Designing a minibinder against a KfrA domain protein

A methionine flanked by two prolines marks the binding site on the target, a KfrA N-terminal DNA-binding domain-containing protein from Shewanella.

Target sequence: MSPLEQVLSAAKKISDEGRTPSLALVKTKLGTSIPMPILIQGLQQFKSMSADDIKQLSADCSVQAVEDAPKQSLMAQQAYAITRLEQELSELRTEFGLLKQQLIKLEKQCNNSEG

Starting minibinder, 94 residues: SSAKDAFLAAAANLISDMPTDLIRSLKAQGASDRTIENYLKFMLKDHIENTLNEAEERGIEVSEKEARNLVKSVFRKVMEEEGVSPKVIEAVLN

That methionine, target M36, forms a nonpolar patch with target L23, P37 and I40, bordered by the positive charges of target R19, K27 and K47. The binder covers it with helices 1 and 2. All structures and outcomes here are computed predictions, not laboratory measurements.

Each mutant is made from and compared with the parent sequence, meaning the best design so far. Residues belong to the binder unless marked as the target's.

1. Q29A shortens a helix 1 glutamine that only grazes target P37. Computed binding is about the same, and the swap is not kept. The binder shifts and A29 lies against target Y80, so the original light contact probably counts for little.

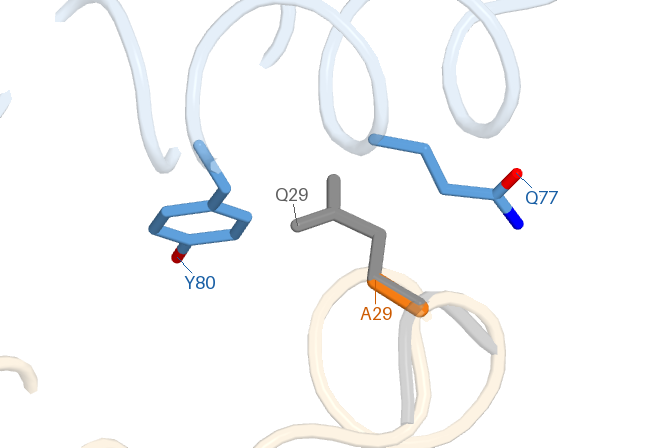
Q29A near target Q77 and Y80, with the old binder laid onto the new pose, the old side chain gray, the new one orange and target residues blue. Throughout, dashed lines are the polar contacts of just the one model drawn; the description keeps to bonds found in a majority of the models.

2. S25Q lengthens a helix 1 serine that rests on target P37. The swap is predicted to improve binding and enters the parent sequence. In an adjusted pose, Q25 lies against target M36 and P37 and hydrogen-bonds to the methionine's backbone. Glutamine's extra length probably lets it reach a polar group that serine cannot.

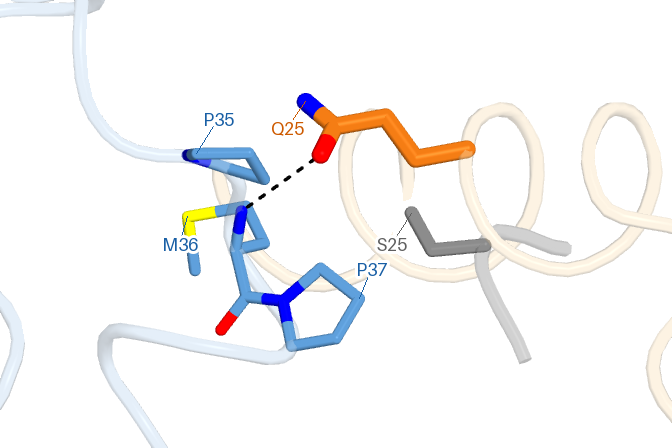
S25Q with target P35, M36 and P37.

3. D17H/Q29D/F42H/M43Y alters both interface helices. D17 has no steady contact, Q29 brushes target P37, F42 covers target L23, I40, L43 and Q44, and M43 meets target L23. Computed binding goes down sharply, and the mutant is dropped. No reliable pose emerges. Putting polar groups against a largely nonpolar surface is a plausible cause, but no swap can be singled out.

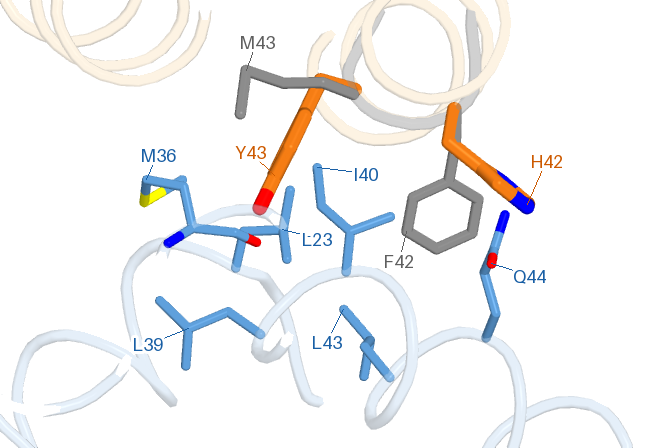
F42H and M43Y laid onto the earlier pose, near target L23, I40, L43 and Q44.

4. A6L/L14A/D21L/L22I lies wholly in helix 1. A6 and L14 lack steady partners, D21 now only skims target K27 and M36, and L22 sits on target M36, P37 and I40. The predicted effect is negative, so the parent sequence stands. The pose moves, with L6 on target Q101, L21 on target M36 and I22 keeping leucine's partners, while F42 and D46 both reach target K47. These contacts do not explain the decline.

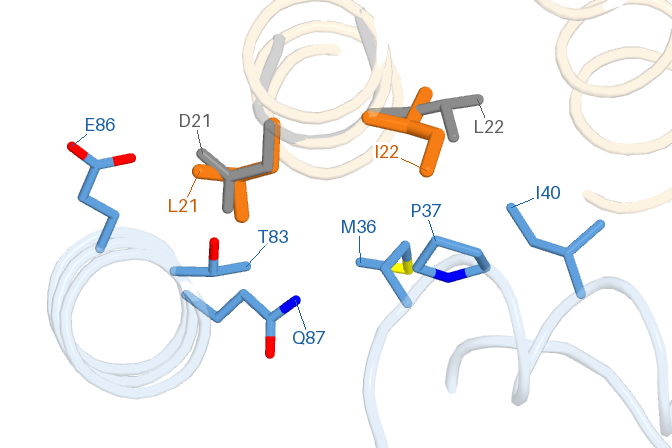
L22I and D21L with target M36, P37 and I40, the old binder laid onto the new pose.

5. A3V/A6I/L14F/L26R changes three helix 1 residues without steady contacts, along with L26, which leans on target P37. The set is predicted to destabilize the complex greatly and is discarded. F14 reaches target A24 and R26 stays on the proline, but the binder shifts, L22 leaves target P37 and Q25 loses its hydrogen bond. That disruption may outweigh the added packing.

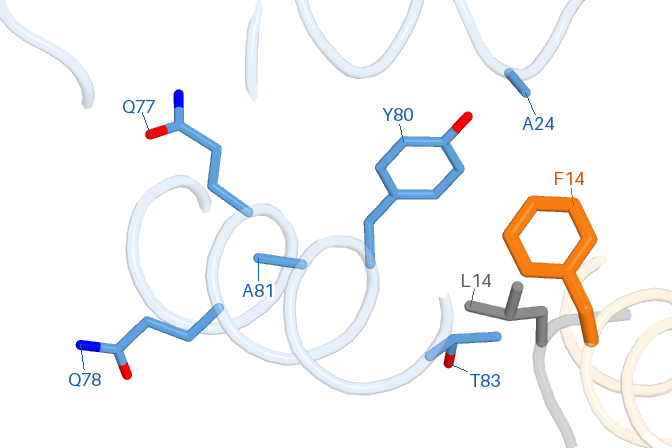
L14F with target A24, Q77, Y80 and A81.

6. Q29A/H47D/N50W/E80K spans three helices. Q29 lightly touches target P37 and N50 rests on target S22, while H47 and E80 have no steady partners. Computed binding goes up, and all four swaps are carried forward. W50 covers target S22 and A24, and A29 meets target G97 and L98. The shifted pose also brings Q25 onto target P35 and forms salt bridges from D46 to target K47 and from E54 to target R19. Tryptophan's broad ring may suit the small residues beneath it, though its contribution is not isolated.

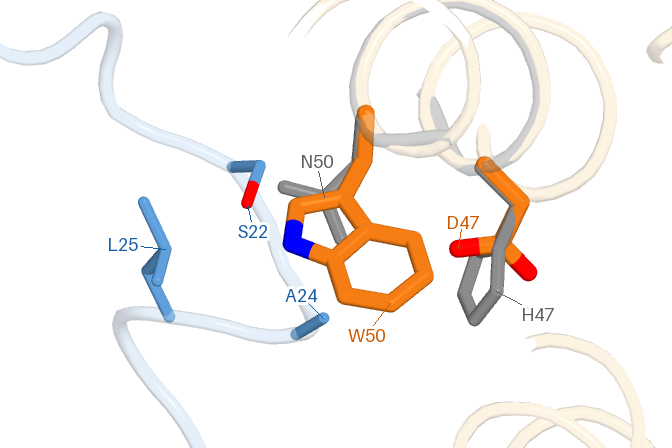
N50W and H47D with target S22, A24 and L25, the old binder laid onto the new pose.

7. M18F puts a ring in helix 1 where methionine nestles among target L23, A24, K27 and M36. The predicted effect is neutral, and M18 stays. F18 has the same neighbors, while M43 gains target M36 and F42 loses target L23. Either nonpolar side chain seems able to fill this space.

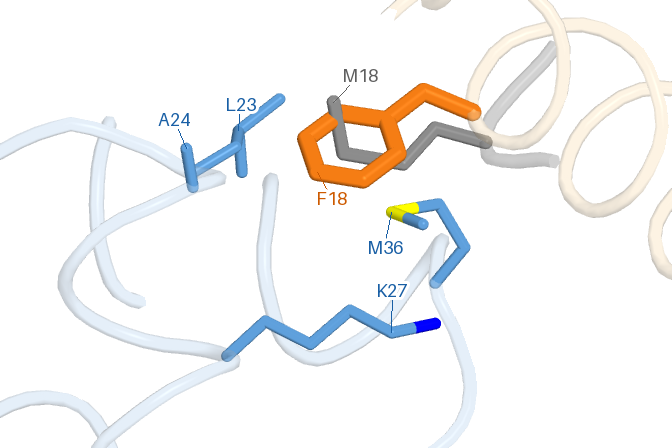
M18F among target L23, A24, K27 and M36.

8. L22I/Y39M changes the leucine on target M36, P37 and I40, and a helix 2 tyrosine that lies along target P37 and I40 and hydrogen-bonds to target Q41. The pair is predicted to impair binding and is not adopted. In a shifted pose, I22 keeps its partners, but M39 loses target Q41. The missing hydrogen bond may be responsible. So may isoleucine's branched shape, since mutant 4 also carries L22I.

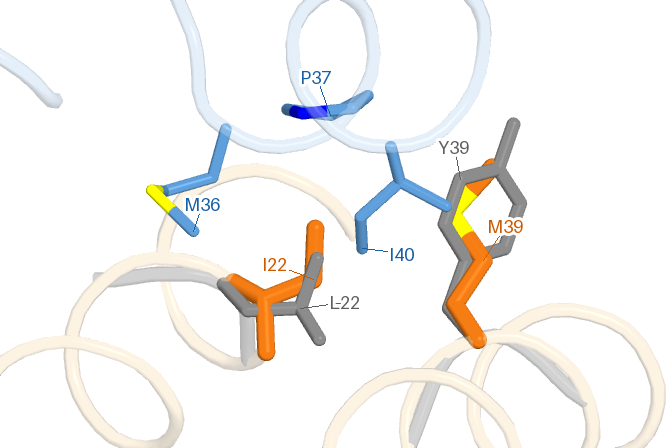
Y39M and L22I with target M36, P37 and I40, the old binder laid onto the new pose.

9. P19A/D21E replaces a helix 1 proline with no steady contact and the aspartate that just reaches target K27 and M36. The predicted effect is positive, and this mutant becomes the parent sequence. E21 forms a salt bridge with target K27 and lies against target M36, while A19 gains no partner. Glutamate's reach may help, as may alanine's greater preference for a helix; the two cannot be separated here.

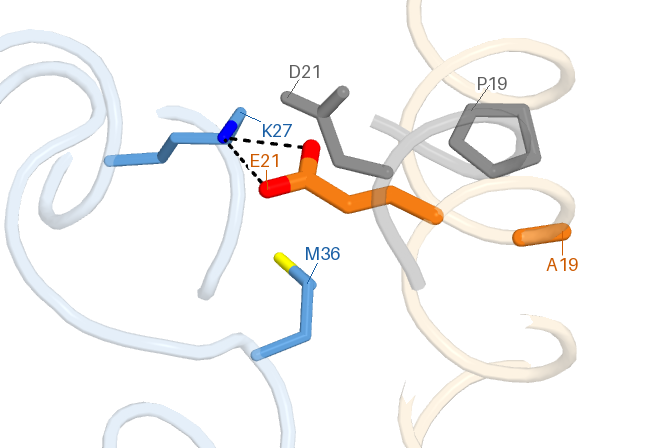
D21E and P19A with target K27 and M36.

10. L14M gives a more flexible side chain to a helix 1 position that grazes target A24. Computed binding holds level, so L14 remains. M14 settles against target A24 and K27, and F42 regains target L23. Extra contact at this edge apparently adds little.

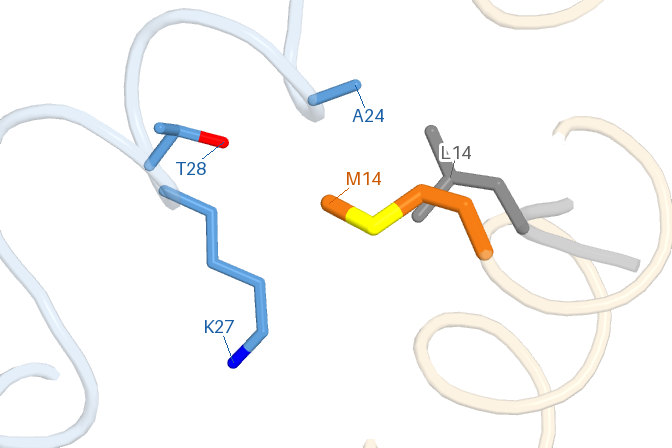
L14M beside target A24, K27 and T28.

11. Q25K/L26Q/D46R/W50L changes four interface residues. Q25 hydrogen-bonds to the backbone of target M36, L26 meets target P37, and W50 covers target S22 and A24. D46 engages both the backbone of target L23 and the charge of target K47. The predicted effect is strongly negative, and nothing is kept. The binder cannot be placed with confidence. Arginine at 46 would plausibly repel the lysine and forfeit the backbone bond, but the other swaps may share the cost.

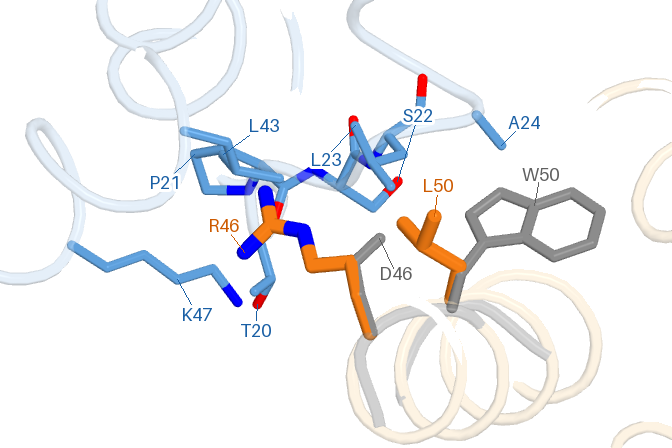
D46R and W50L laid onto the earlier pose, near target S22, L23, A24 and K47.

12. M18Y/Y39N/F42M/M43F reworks the center of the interface. M18 and M43 share target L23, and Y39 and F42 share target I40, among other neighbors. Computed binding goes down steeply, leaving the parent sequence in place. There is no dependable pose to inspect. Moving the large rings to different positions may spoil the fit to the nonpolar patch.

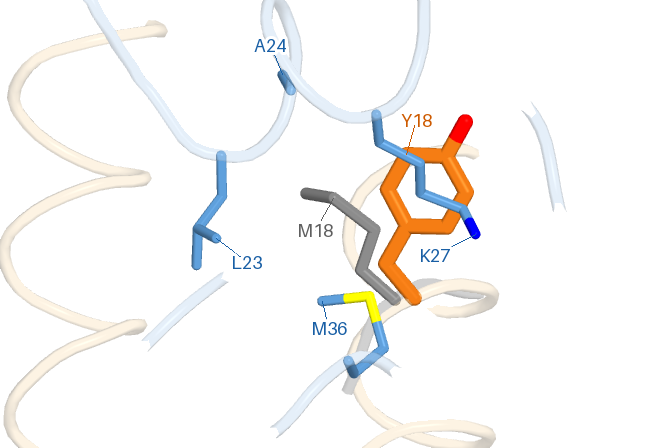
M18Y laid onto the earlier pose, among target L23, A24, K27 and M36.

13. A6R/E21D/Q25H/E56R combines two positions lacking steady contacts with E21, paired with target K27, and Q25, bonded to the backbone of target M36. Predicted binding hardly changes, and the swaps are set aside. H25 still lies on target P35 and P37, but D21 now makes the backbone bond. The salt bridges at positions 21 and 49 disappear, suggesting that they are dispensable or that new packing by L14, F42 and M43 compensates.

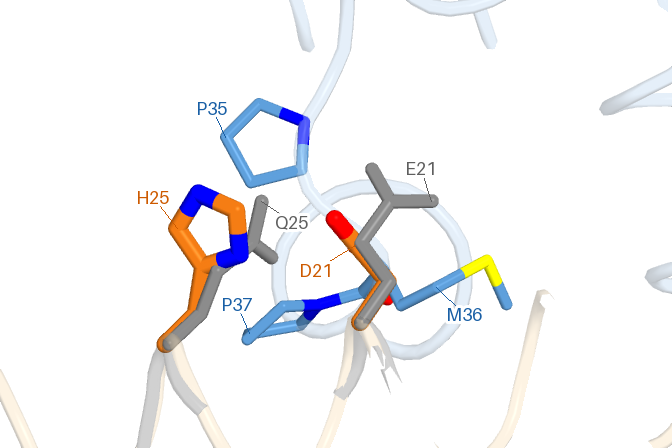
Q25H and E21D with target P35, M36 and P37, the old binder laid onto the new pose.

14. M43A trims a helix 2 methionine that rests on target L23. The swap is predicted neither to stabilize nor to destabilize the complex appreciably, and M43 is retained. The pose shifts, with A43 just brushing target L23 and I40. A long side chain seems unnecessary here, which does not mean there is room for the rings of mutants 3 and 12.

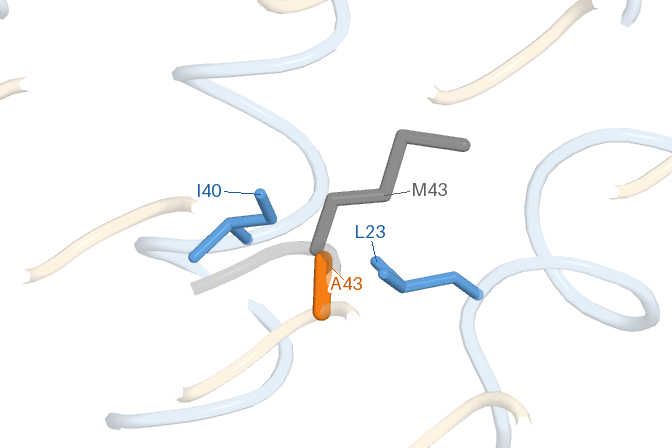
M43A with target L23 and I40.

15. I23A removes bulk from a helix 1 position with no steady target contact. Computed binding stays much as it was, as does the pose, and the swap is not kept. A23 also lacks a partner, which probably explains the indifference, although F42 picks up target L23 and M43 picks up target I40.

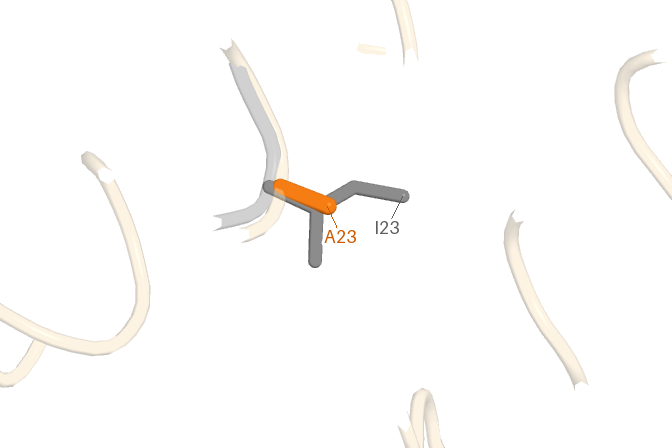
I23A, the old binder laid onto the new pose, with no target residue close enough to draw.

16. D17G strips the side chain from a helix 1 aspartate that does not engage the target. The predicted effect is negligible, and D17 stays. G17 makes no contact either. E21 slips off target M36, a contact that appears to matter little by itself.

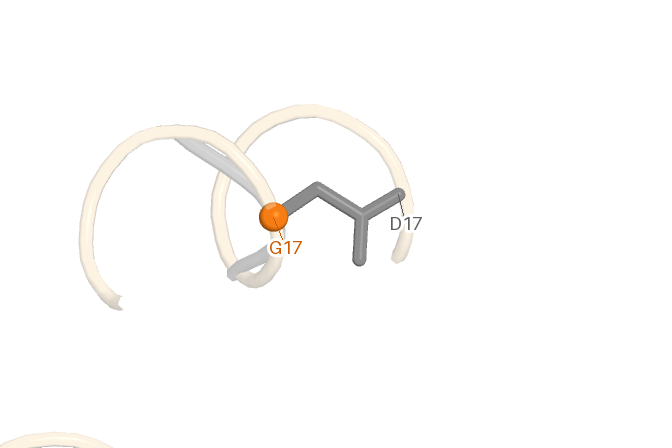
D17G, with no target residue near enough to show.

17. A29L/D46I changes an alanine now lying against target T94 and the helix 2 aspartate that sits by target S22, bonds to the backbone of target L23 and pairs with target K47. Together they are predicted to destabilize the complex, and both are rejected. The binder shifts, L29 meets target Y80, and I46 merely rests against target K47. Losing aspartate's polar interactions is the likely cost, despite a new hydrogen bond from N53 to target T20, but A29L may contribute.

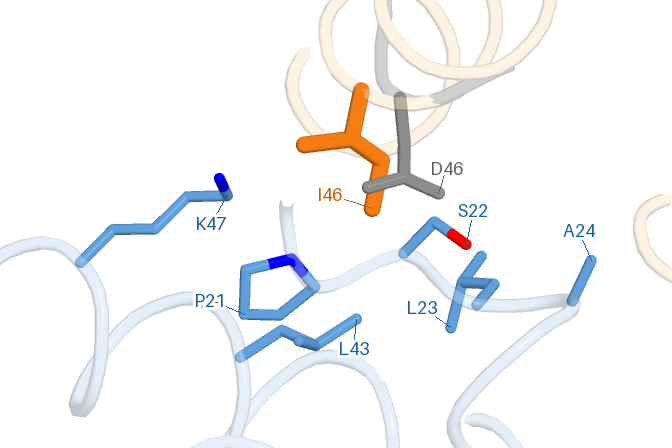
D46I with target S22, L23 and K47.

18. K65R/E90R places arginines in helices 3 and 4, where neither original residue has a steady target contact. Computed binding is essentially unchanged, and the parent sequence is retained. Neither arginine finds a partner, probably because both lie away from the binding face.

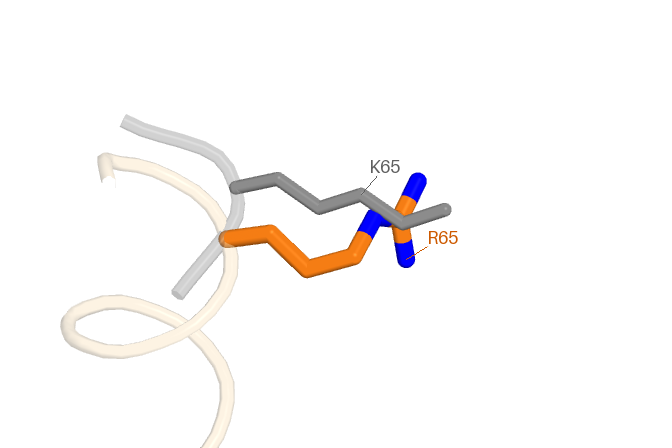
K65R, with no target residue within drawing range.

The best design overall is mutant 9, which carries P19A/D21E/S25Q/Q29A/H47D/N50W/E80K. It is predicted to bind far better than the starting design, and its interface is modelled with confidence.

Final sequence: SSAKDAFLAAAANLISDMATELIRQLKAAGASDRTIENYLKFMLKDDIEWTLNEAEERGIEVSEKEARNLVKSVFRKVMKEEGVSPKVIEAVLN

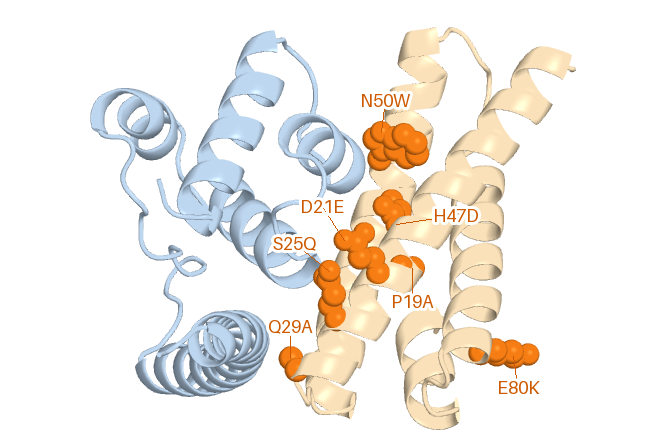
The whole final complex, with the target pale blue, the binder pale orange and side chains that differ from the start as orange spheres.

The predictions favor a nonpolar center, with M18, L22, L26, Y39 and F42 covering the patch around target L23, M36, P37 and I40. Position 18 accepts methionine or phenylalanine, and position 43 can shrink to alanine. Leucine at 22 and the rings of Y39 and F42 appear worth keeping, although they are only ever changed alongside other residues.

Around that center, the predictions favor polar side chains that reach specific partners. Glutamine at 25, which bonds to the backbone of target M36, is the only swap predicted to improve binding by itself. Aspartate at 46 serves both the backbone of target L23 and the charge of target K47. Glutamate at 21, facing target K27, and tryptophan at 50, over target S22 and A24, each belong to a favorable combination.

The changes to avoid, all inferred from combined swaps, are more polar residues at 26 and 42, rearranged rings in the center, and a positive or nonpolar residue at 46. Swaps confined to positions away from the interface leave computed binding about where it is.